Fitting a nanobody to a Shewanella NIPSNAP domain protein

The surface this nanobody covered on its target, a NIPSNAP domain-containing protein from Shewanella, took in helical segments, a short loop and a beta strand. It mixed hydrophobic side chains with charges of both signs. All structures and binding outcomes here were computed, and none was measured at the bench.

Target sequence: MNVTCHVKYIINPDMIEEFEHYAQLWIPLVEKFGGQHHGYFLPSEGANDIALALFSFPSLADYETYRNESANDADCLAAFDYAKKHKFILRYERNFMRPILN

Starting nanobody: QVQLVETGGGLVQAGGSLRLSCVASGGIFSKMDLGWFRQAPGKERDFVAGIFYNNDFTYYQDSVKGRFTISRDNAKNTVYLQMNSLKPEDTAVYYCKADEFDLDEDLEFKLVWGRGTLVTVSS

Backbone model:
């Protein structure tokens, strides 16, 4: 795995349970398309509205294939519709990073 | 609403060159990740080249690396694909793709495709 997608979410702190459900849907979906999910990280102590997700692909080309295929996948569309309906994500930011893992 | 229009496709002989253009409207072009995909007859749509908005980093499918160059001109809201040393296996409909990385509240996935432009490479 040569690229890691880091997603920072600003979430509605009154809707952590809905965000957790969304996260549980996405972990296997990223893996369905050849990614390795490193997990979601939810508020515990400190800021109450920041969540993180980390997942990796072999390359940016493989990430682009995932984006293209997931956009037409029924399970991915249902997960997006869940987030759209409940509006627990207020904004997000994606960054692509070079992993150093042992 | 982002809209993408590709131009520059056509018929070209093997070993030749072609430049595709894609003009974007209805968004913040400088905040879009842009790319090109292609679909050959009977095949699935396949990634060709991409360019990130935040640092203009370019990346390519291995089969086109060294022959194709993606670039963009933010003043013209245009992304280009320069295709050199064309081969018959490059024959496909080429699609422009945009992915807008805005920090706004709209969570609808904004993956936008152009209508496509046909490139035919004759032997």
């Amino acid at each position: 795995m040569n690229v890691t997608c880091h997603v920072k979410y600003i979430i509605n702190p009154d809707m952590i349970e809905e965000f957790e459900h969304y996260a549980q849907l996405w972990i296997p979906l990223v893996e369905k398309f050849g990614g390795q999910h490193h997990g979601y990280f939810l508020p515990s102590e400190g800021a109450n509205d920041i969540a993180l997700a980390l997942f990796s692909f072999p390359s940016l080309a493989d990430y682009e294939t995932y984006r293209n295929e997931s956009a037409n996948d029924a399970d991915c569309l249902a997960a997006f519709d869940y987030a759209k309906k409940h509006k627990f994500i207020l904004r997000y930011e994606r960054n692509f990073m070079r992993p150093i893992l042992n | 609403q982002v809209q993408l229009v590709e131009t520059g496709g056509g018929l070209v002989q093997a070993g030749g060159s072609l430049r595709l253009s894609c003009v974007a409207s209805g968004g913040i072009f400088s905040k879009m990740d842009l790319g090109w995909f292609r679909q050959a007859p009977g095949k699935e749509r396949d990634f060709v080249a991409g360019i990130f908005y935040n640092n203009d980093f370019t990346y390519y499918q291995d089969s086109v690396k060294g022959r194709f160059t993606i670039s963009r001109d933010n003043a013209k809201n245009t992304v280009y694909l320069q295709m050199n040393s064309l081969k018959p296996e490059d024959t496909a409909v080429y699609y422009c793709k945009a992915d807008e990385f805005d920090l706004d509240e709209d969570l609808e996935f904004k993956l936008v495709w152009g209508r496509g432009t046909l490139v035919t490479v004759s032997s």

Residues are numbered sequentially along each chain, not by an antibody scheme. In the starting model, the binder's framework residues F37 and F47 lay against the helix carrying target E64, while F52, F57 and Y59 of CDR2 gathered around target L60. CDR3 made salt bridges to target E64, R67, K84 and R94, and hydrophobic contacts with target F80, I89 and Y92. Each mutant was built on the best design so far.

F52I in the binder likely made it a poorer binder than the starting design. The CDR2 phenylalanine had rested on target L60 and F96, and the mutant could not be placed with confidence. A beta-branched side chain may have fitted badly there, but there were no reliable new contacts to check. The change was dropped.

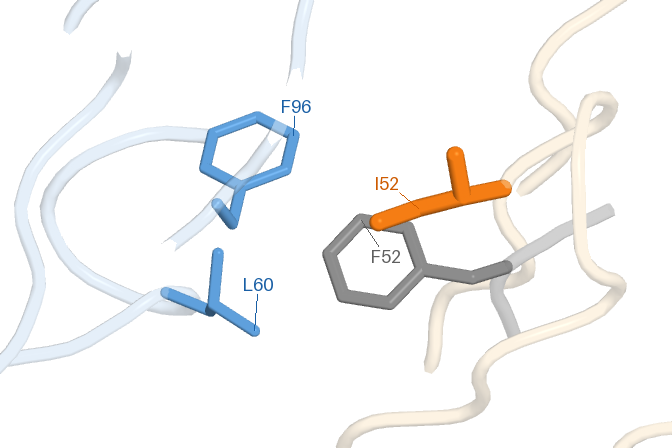
F52I beside target L60 and F96, with the old side chain in gray, the new one in orange and target residues in blue. Dashes in these pictures mark polar contacts in a single prediction; the text counts only contacts that most of the models share.

It seemed from the prediction that the F101L mutant bound about as strongly as the starting design. Both side chains leaned on target R94 from CDR3, so that contact apparently did not require a ring. F101 stayed.

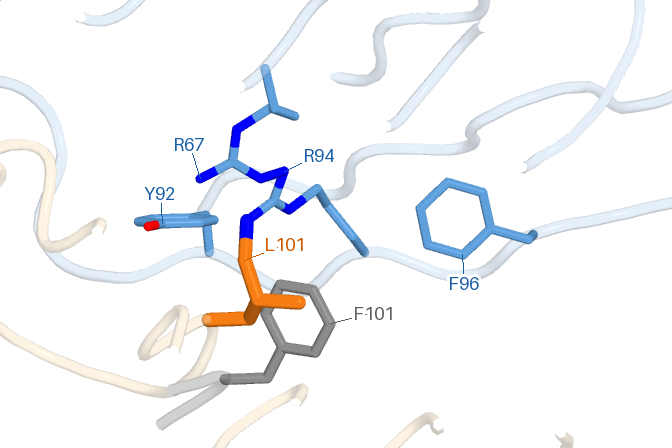
F101L with target R67, Y92, R94 and F96.

Following F57L, predicted binding was essentially unaltered. The CDR2 ring had sat on target L60, whereas the leucine only grazed target F96. The binder also shifted: its D33 and F52 took over from D99 and F101 at target R94, F52 left target L60, and Y53 reached target Y92. Gains and losses may have cancelled, and the change was not kept.

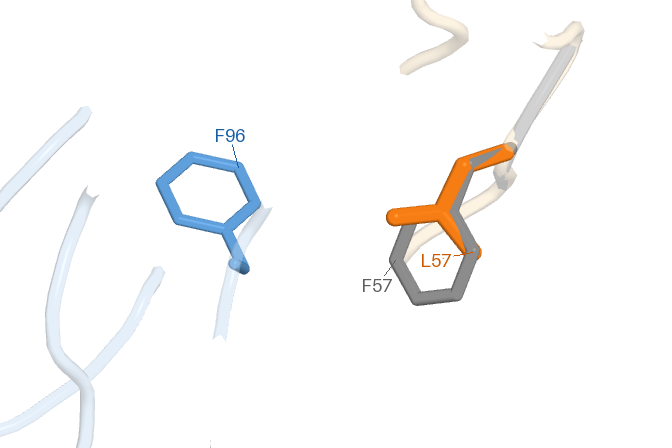
F57L near target F96, with the old binder laid onto the new pose.

My read on F52N+N54S+L107Y was a probable gain in predicted affinity. In CDR2, N52 gave up the phenylalanine's contacts with target L60 and F96 to lie against target R94 and hydrogen-bond to its backbone. S54 bonded to that residue's backbone too and touched target E93, where the asparagine had merely brushed target N95. Small polar side chains are well suited to a strand's exposed backbone. In CDR3, L107 had contacted target I89 and Y92, while the tyrosine spread across target A83, K84, K87 and I89 and hydrogen-bonded to the I89 backbone.

The pose moved as well. Binder D33 paired with target R94 as D99 and F101 left it, F47 replaced F57 on target L60, and Y53 met target Y92. No single change could be given the credit, and all three were carried forward.

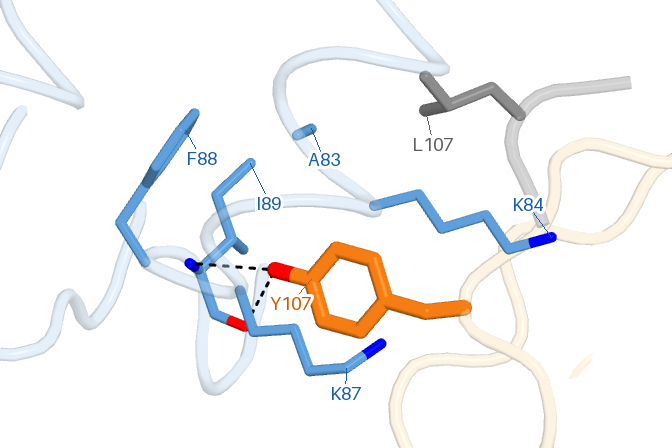
L107Y among target A83, K84, K87, F88 and I89, with the old binder laid onto the new pose.

Carrying N55A, the binder was predicted to bind far worse than the best design so far. This CDR2 asparagine had hydrogen-bonded to target E93 and N95, which a methyl group cannot do, and the mutant found no convincing placement. Since the change came alone, I took the amide to be an important anchor on the strand. N55 stayed.

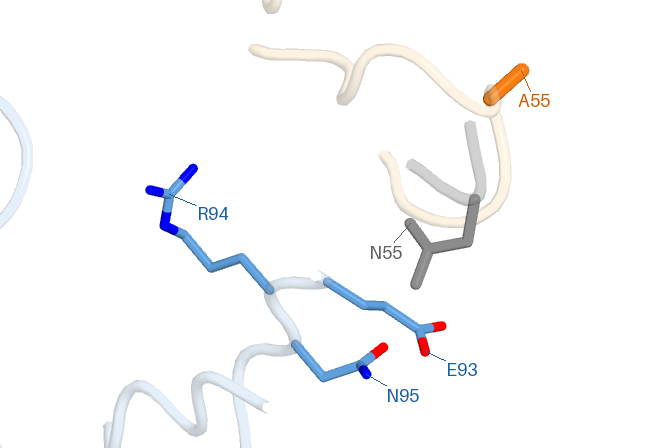
N55A by target E93, R94 and N95, with the mutant laid onto the earlier design's pose.

Y59W+D106Y+E108F gave what was likely a much poorer binder, as modelled, than the best design so far. Binder Y59 had covered target L60 and F96 while hydrogen-bonding to target E64. In CDR3, E108 had formed a salt bridge with target K84, which D106 only skimmed. Tryptophan lacks the hydroxyl and phenylalanine the charge, so either loss could have mattered, but no dependable complex emerged to help separate them. The set was discarded.

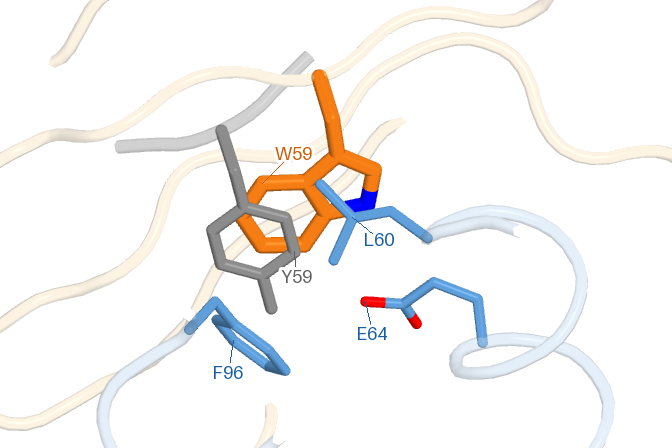
Y59W with target L60, E64 and F96.

The F101D+Y107F+F109E mutant appeared, by computation, to bind far less strongly than the best design so far. These CDR3 rings had covered largely hydrophobic ground: F101 on target Y92, Y107 around target I89, and F109 on target A71 and F80. The mutant's position was uncertain. Burying carboxylates there would plausibly be costly, and the tyrosine's hydroxyl was gone too. None of the changes was retained.

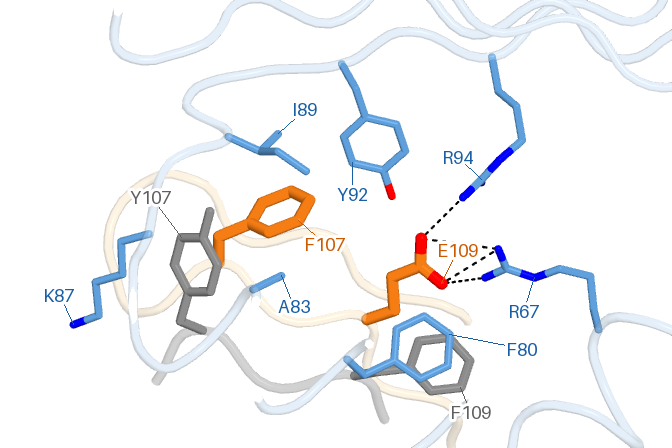
Y107F and F109E with target residues including R67, F80, A83, K87 and I89.

Following N55Q+Y59M+Y107I, predicted binding was sharply reduced. Each original residue had made hydrogen bonds: N55 to target E93 and N95, Y59 to target E64, and Y107 to the backbone of target I89. Glutamine holds its amide farther out, and the other replacements have neither ring nor hydroxyl. Disrupted hydrogen bonding was a reasonable guess, though there was no trustworthy pose to confirm it, and the mutant was set aside.

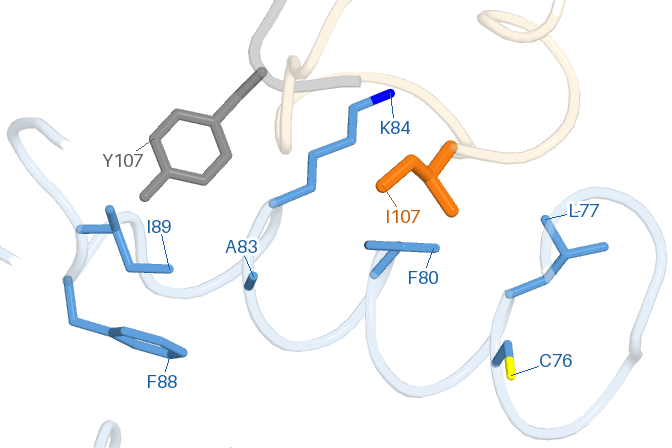
Y107I near target F80, A83, K84, F88 and I89, with the mutant laid onto the earlier design's pose.

I read N52E+N55Y+Y59N as probably a large loss in modelled affinity. It replaced the CDR2 amides that had bonded to target E93, R94 and N95 with a charge and a bulky ring, and removed the ring covering target L60 and F96. The binder no longer settled into a clear position. Any of the three could have been responsible, and none went forward.

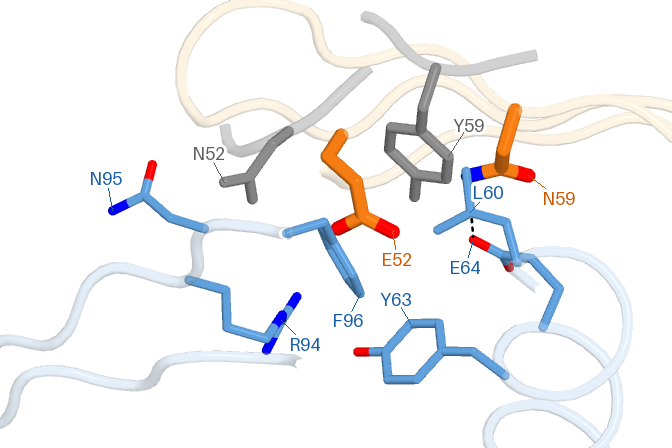
Y59N and N52E with target L60, Y63, E64, R94, N95 and F96.

Carrying F109E alone, the binder was expected to bind far worse than the best design so far. The ring had lain on target A71 and F80, nonpolar side chains that offer a carboxylate nothing in exchange for its water, and the mutant could not be reliably positioned. This change was thus enough to account for the earlier F101D+Y107F+F109E result, although that did not clear its companions. F109 was kept.

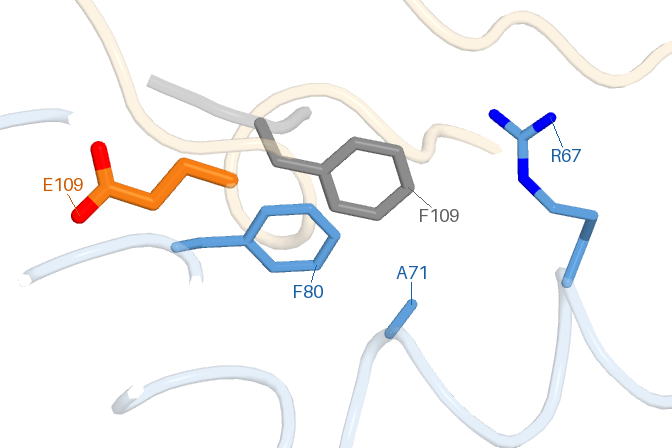
F109E beside target R67, A71 and F80, with the mutant laid onto the earlier design's pose.

Y53H+Y107R+F109I in the binder likely left its predicted binding poorer than that of the best design so far. H53 still touched target Y92 but lacked the tyrosine's hydrogen bond to its backbone. R107 kept only target K87 of the tyrosine's partners, and I109 held target F80 but not A71. Elsewhere, binder L111 gained target N68 and L103 lost target Y92. The interface seemed to have thinned in several places at once, and the changes were dropped.

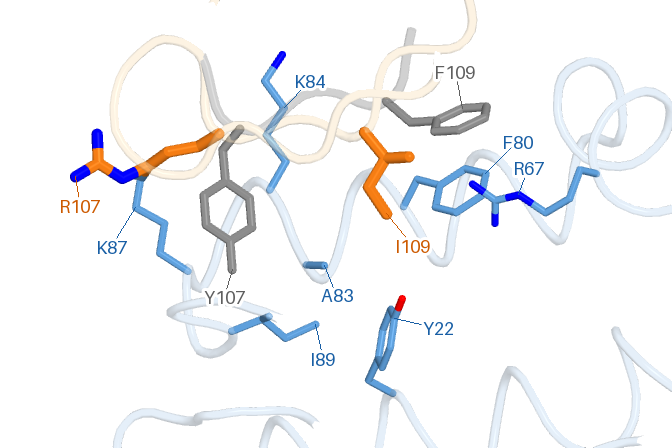
Y107R and F109I with target residues including F80, A83, K84, K87 and I89.

It seemed that the F101W mutant bound far more strongly in the model than the best design so far. Phenylalanine had reached only target Y92, whereas the indole extended over target F80, A83 and I89 as well. The larger ring presumably filled hydrophobic space between helix, loop and strand. The neutral leucine result had come from the earlier pose, when this position lay on target R94. W101 was carried forward.

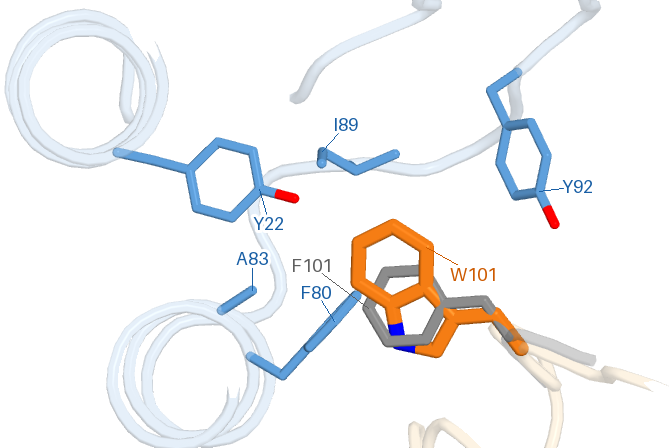
F101W among target Y22, F80, A83, I89 and Y92.

Following E100L, predicted binding was enhanced. Neither side chain at this CDR3 position made a consistent contact with the target, and binder N52 actually lost its hydrogen bond to the backbone of target R94. The contacts did not explain the gain, but L100 joined the best design so far.

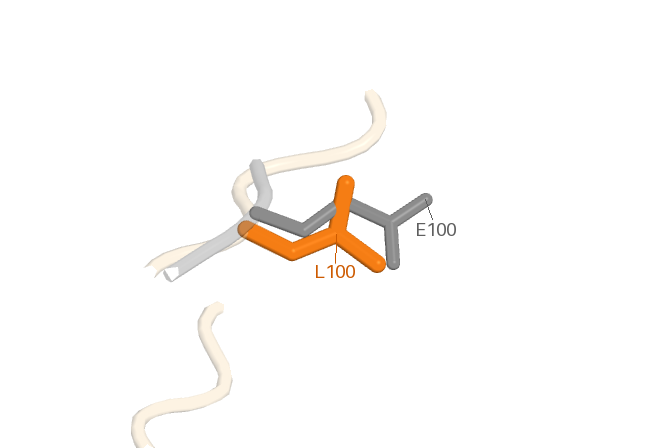
E100L, with no target residue close enough to be drawn.

My read on D99M+F109W+L111V was a probable steep fall in computed affinity. M99 lay against target R67 but could not keep the aspartate's salt bridge. W109 held target F80 and exchanged target A71 for R67, while V111 stayed on A71 as the leucine had. Binder N52 and S54 regained hydrogen bonds to the backbone of target R94, and F57 left target N95. I suspected the lost charge pair, though the three CDR3 changes were not separated. All were discarded.

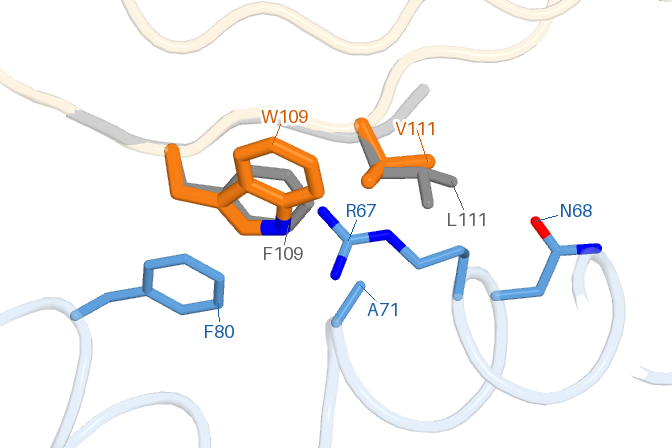
F109W and L111V with target R67, N68, A71 and F80.

Carrying D99E, the binder was predicted to bind better than the best design so far. Glutamate preserved the salt bridge to target R67 and also packed against that arginine, and binder S54 recovered its bond to the backbone of target R94. The extra methylene apparently helped by enough to outweigh bringing the charge near target E64. E99 was kept.

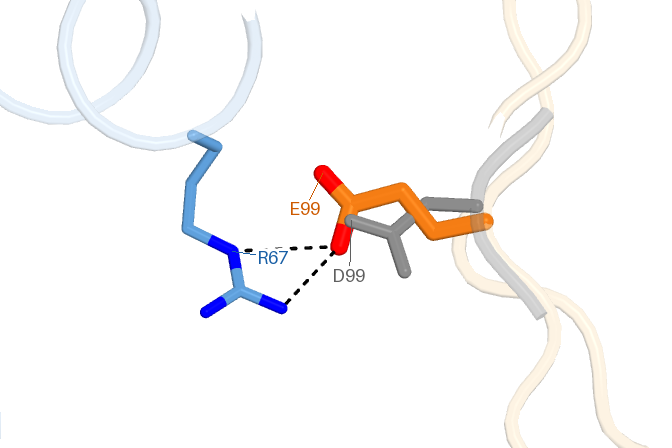
D99E beside target R67.

Y107D in the binder likely made for much poorer predicted binding than in the best design so far. The aspartate touched target K84 and formed a salt bridge with target K87, but gave up the ring's packing on target A83, K87 and I89 and the hydrogen bond to the I89 backbone. A new ion pair was apparently poor compensation for that broad coverage, and Y107 stayed.

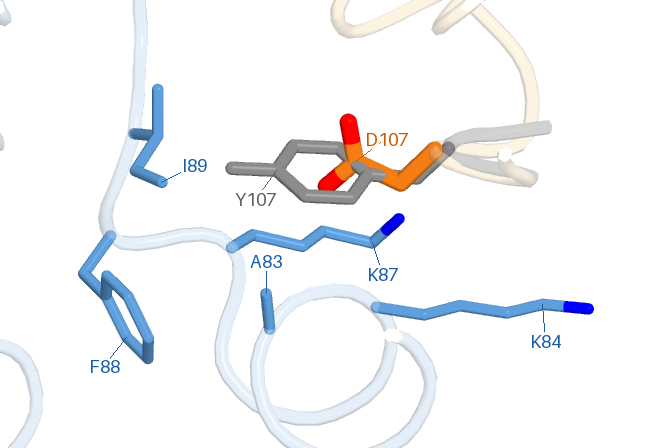
Y107D among target A83, K84, K87, F88 and I89.

The best design overall carried F52N+N54S+D99E+E100L+F101W+L107Y. Its interface was modelled with confidence, and it was predicted to bind far better than the starting nanobody.

Final sequence: QVQLVETGGGLVQAGGSLRLSCVASGGIFSKMDLGWFRQAPGKERDFVAGINYSNDFTYYQDSVKGRFTISRDNAKNTVYLQMNSLKPEDTAVYYCKAELWDLDEDYEFKLVWGRGTLVTVSS

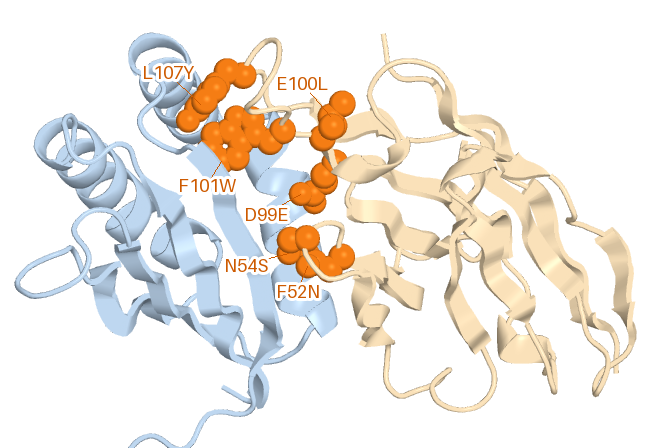
The whole final complex, with the target in pale blue, the binder in pale orange and side chains that differ from the start as orange spheres.

Taken together, the predictions favored large aromatics in CDR3: tryptophan at 101 over target F80, I89 and Y92, tyrosine at 107 against target A83, K84, K87 and I89, and phenylalanine at 109 on target F80. Along the target strand from E93 to N95 they favored small hydrogen-bonding residues in CDR2, most clearly N55, with N52 and S54 supported only as part of a group. Binder Y59 combined packing with a hydrogen bond to target E64, and framework F37 and F47 covered the same helix. Charges were matched, with binder D33 on target R94, K97 on target E64, E108 on target K84, and an acid at 99, preferably glutamate, on target R67. Leucine at binder position 100 was favored for no visible reason.

The predictions argued against acids at binder positions 107 and 109, alanine at 55 and isoleucine at 52. Replacing binder Y59 or removing the charge at 99 or 108 also looked risky, though that evidence came only from combined changes.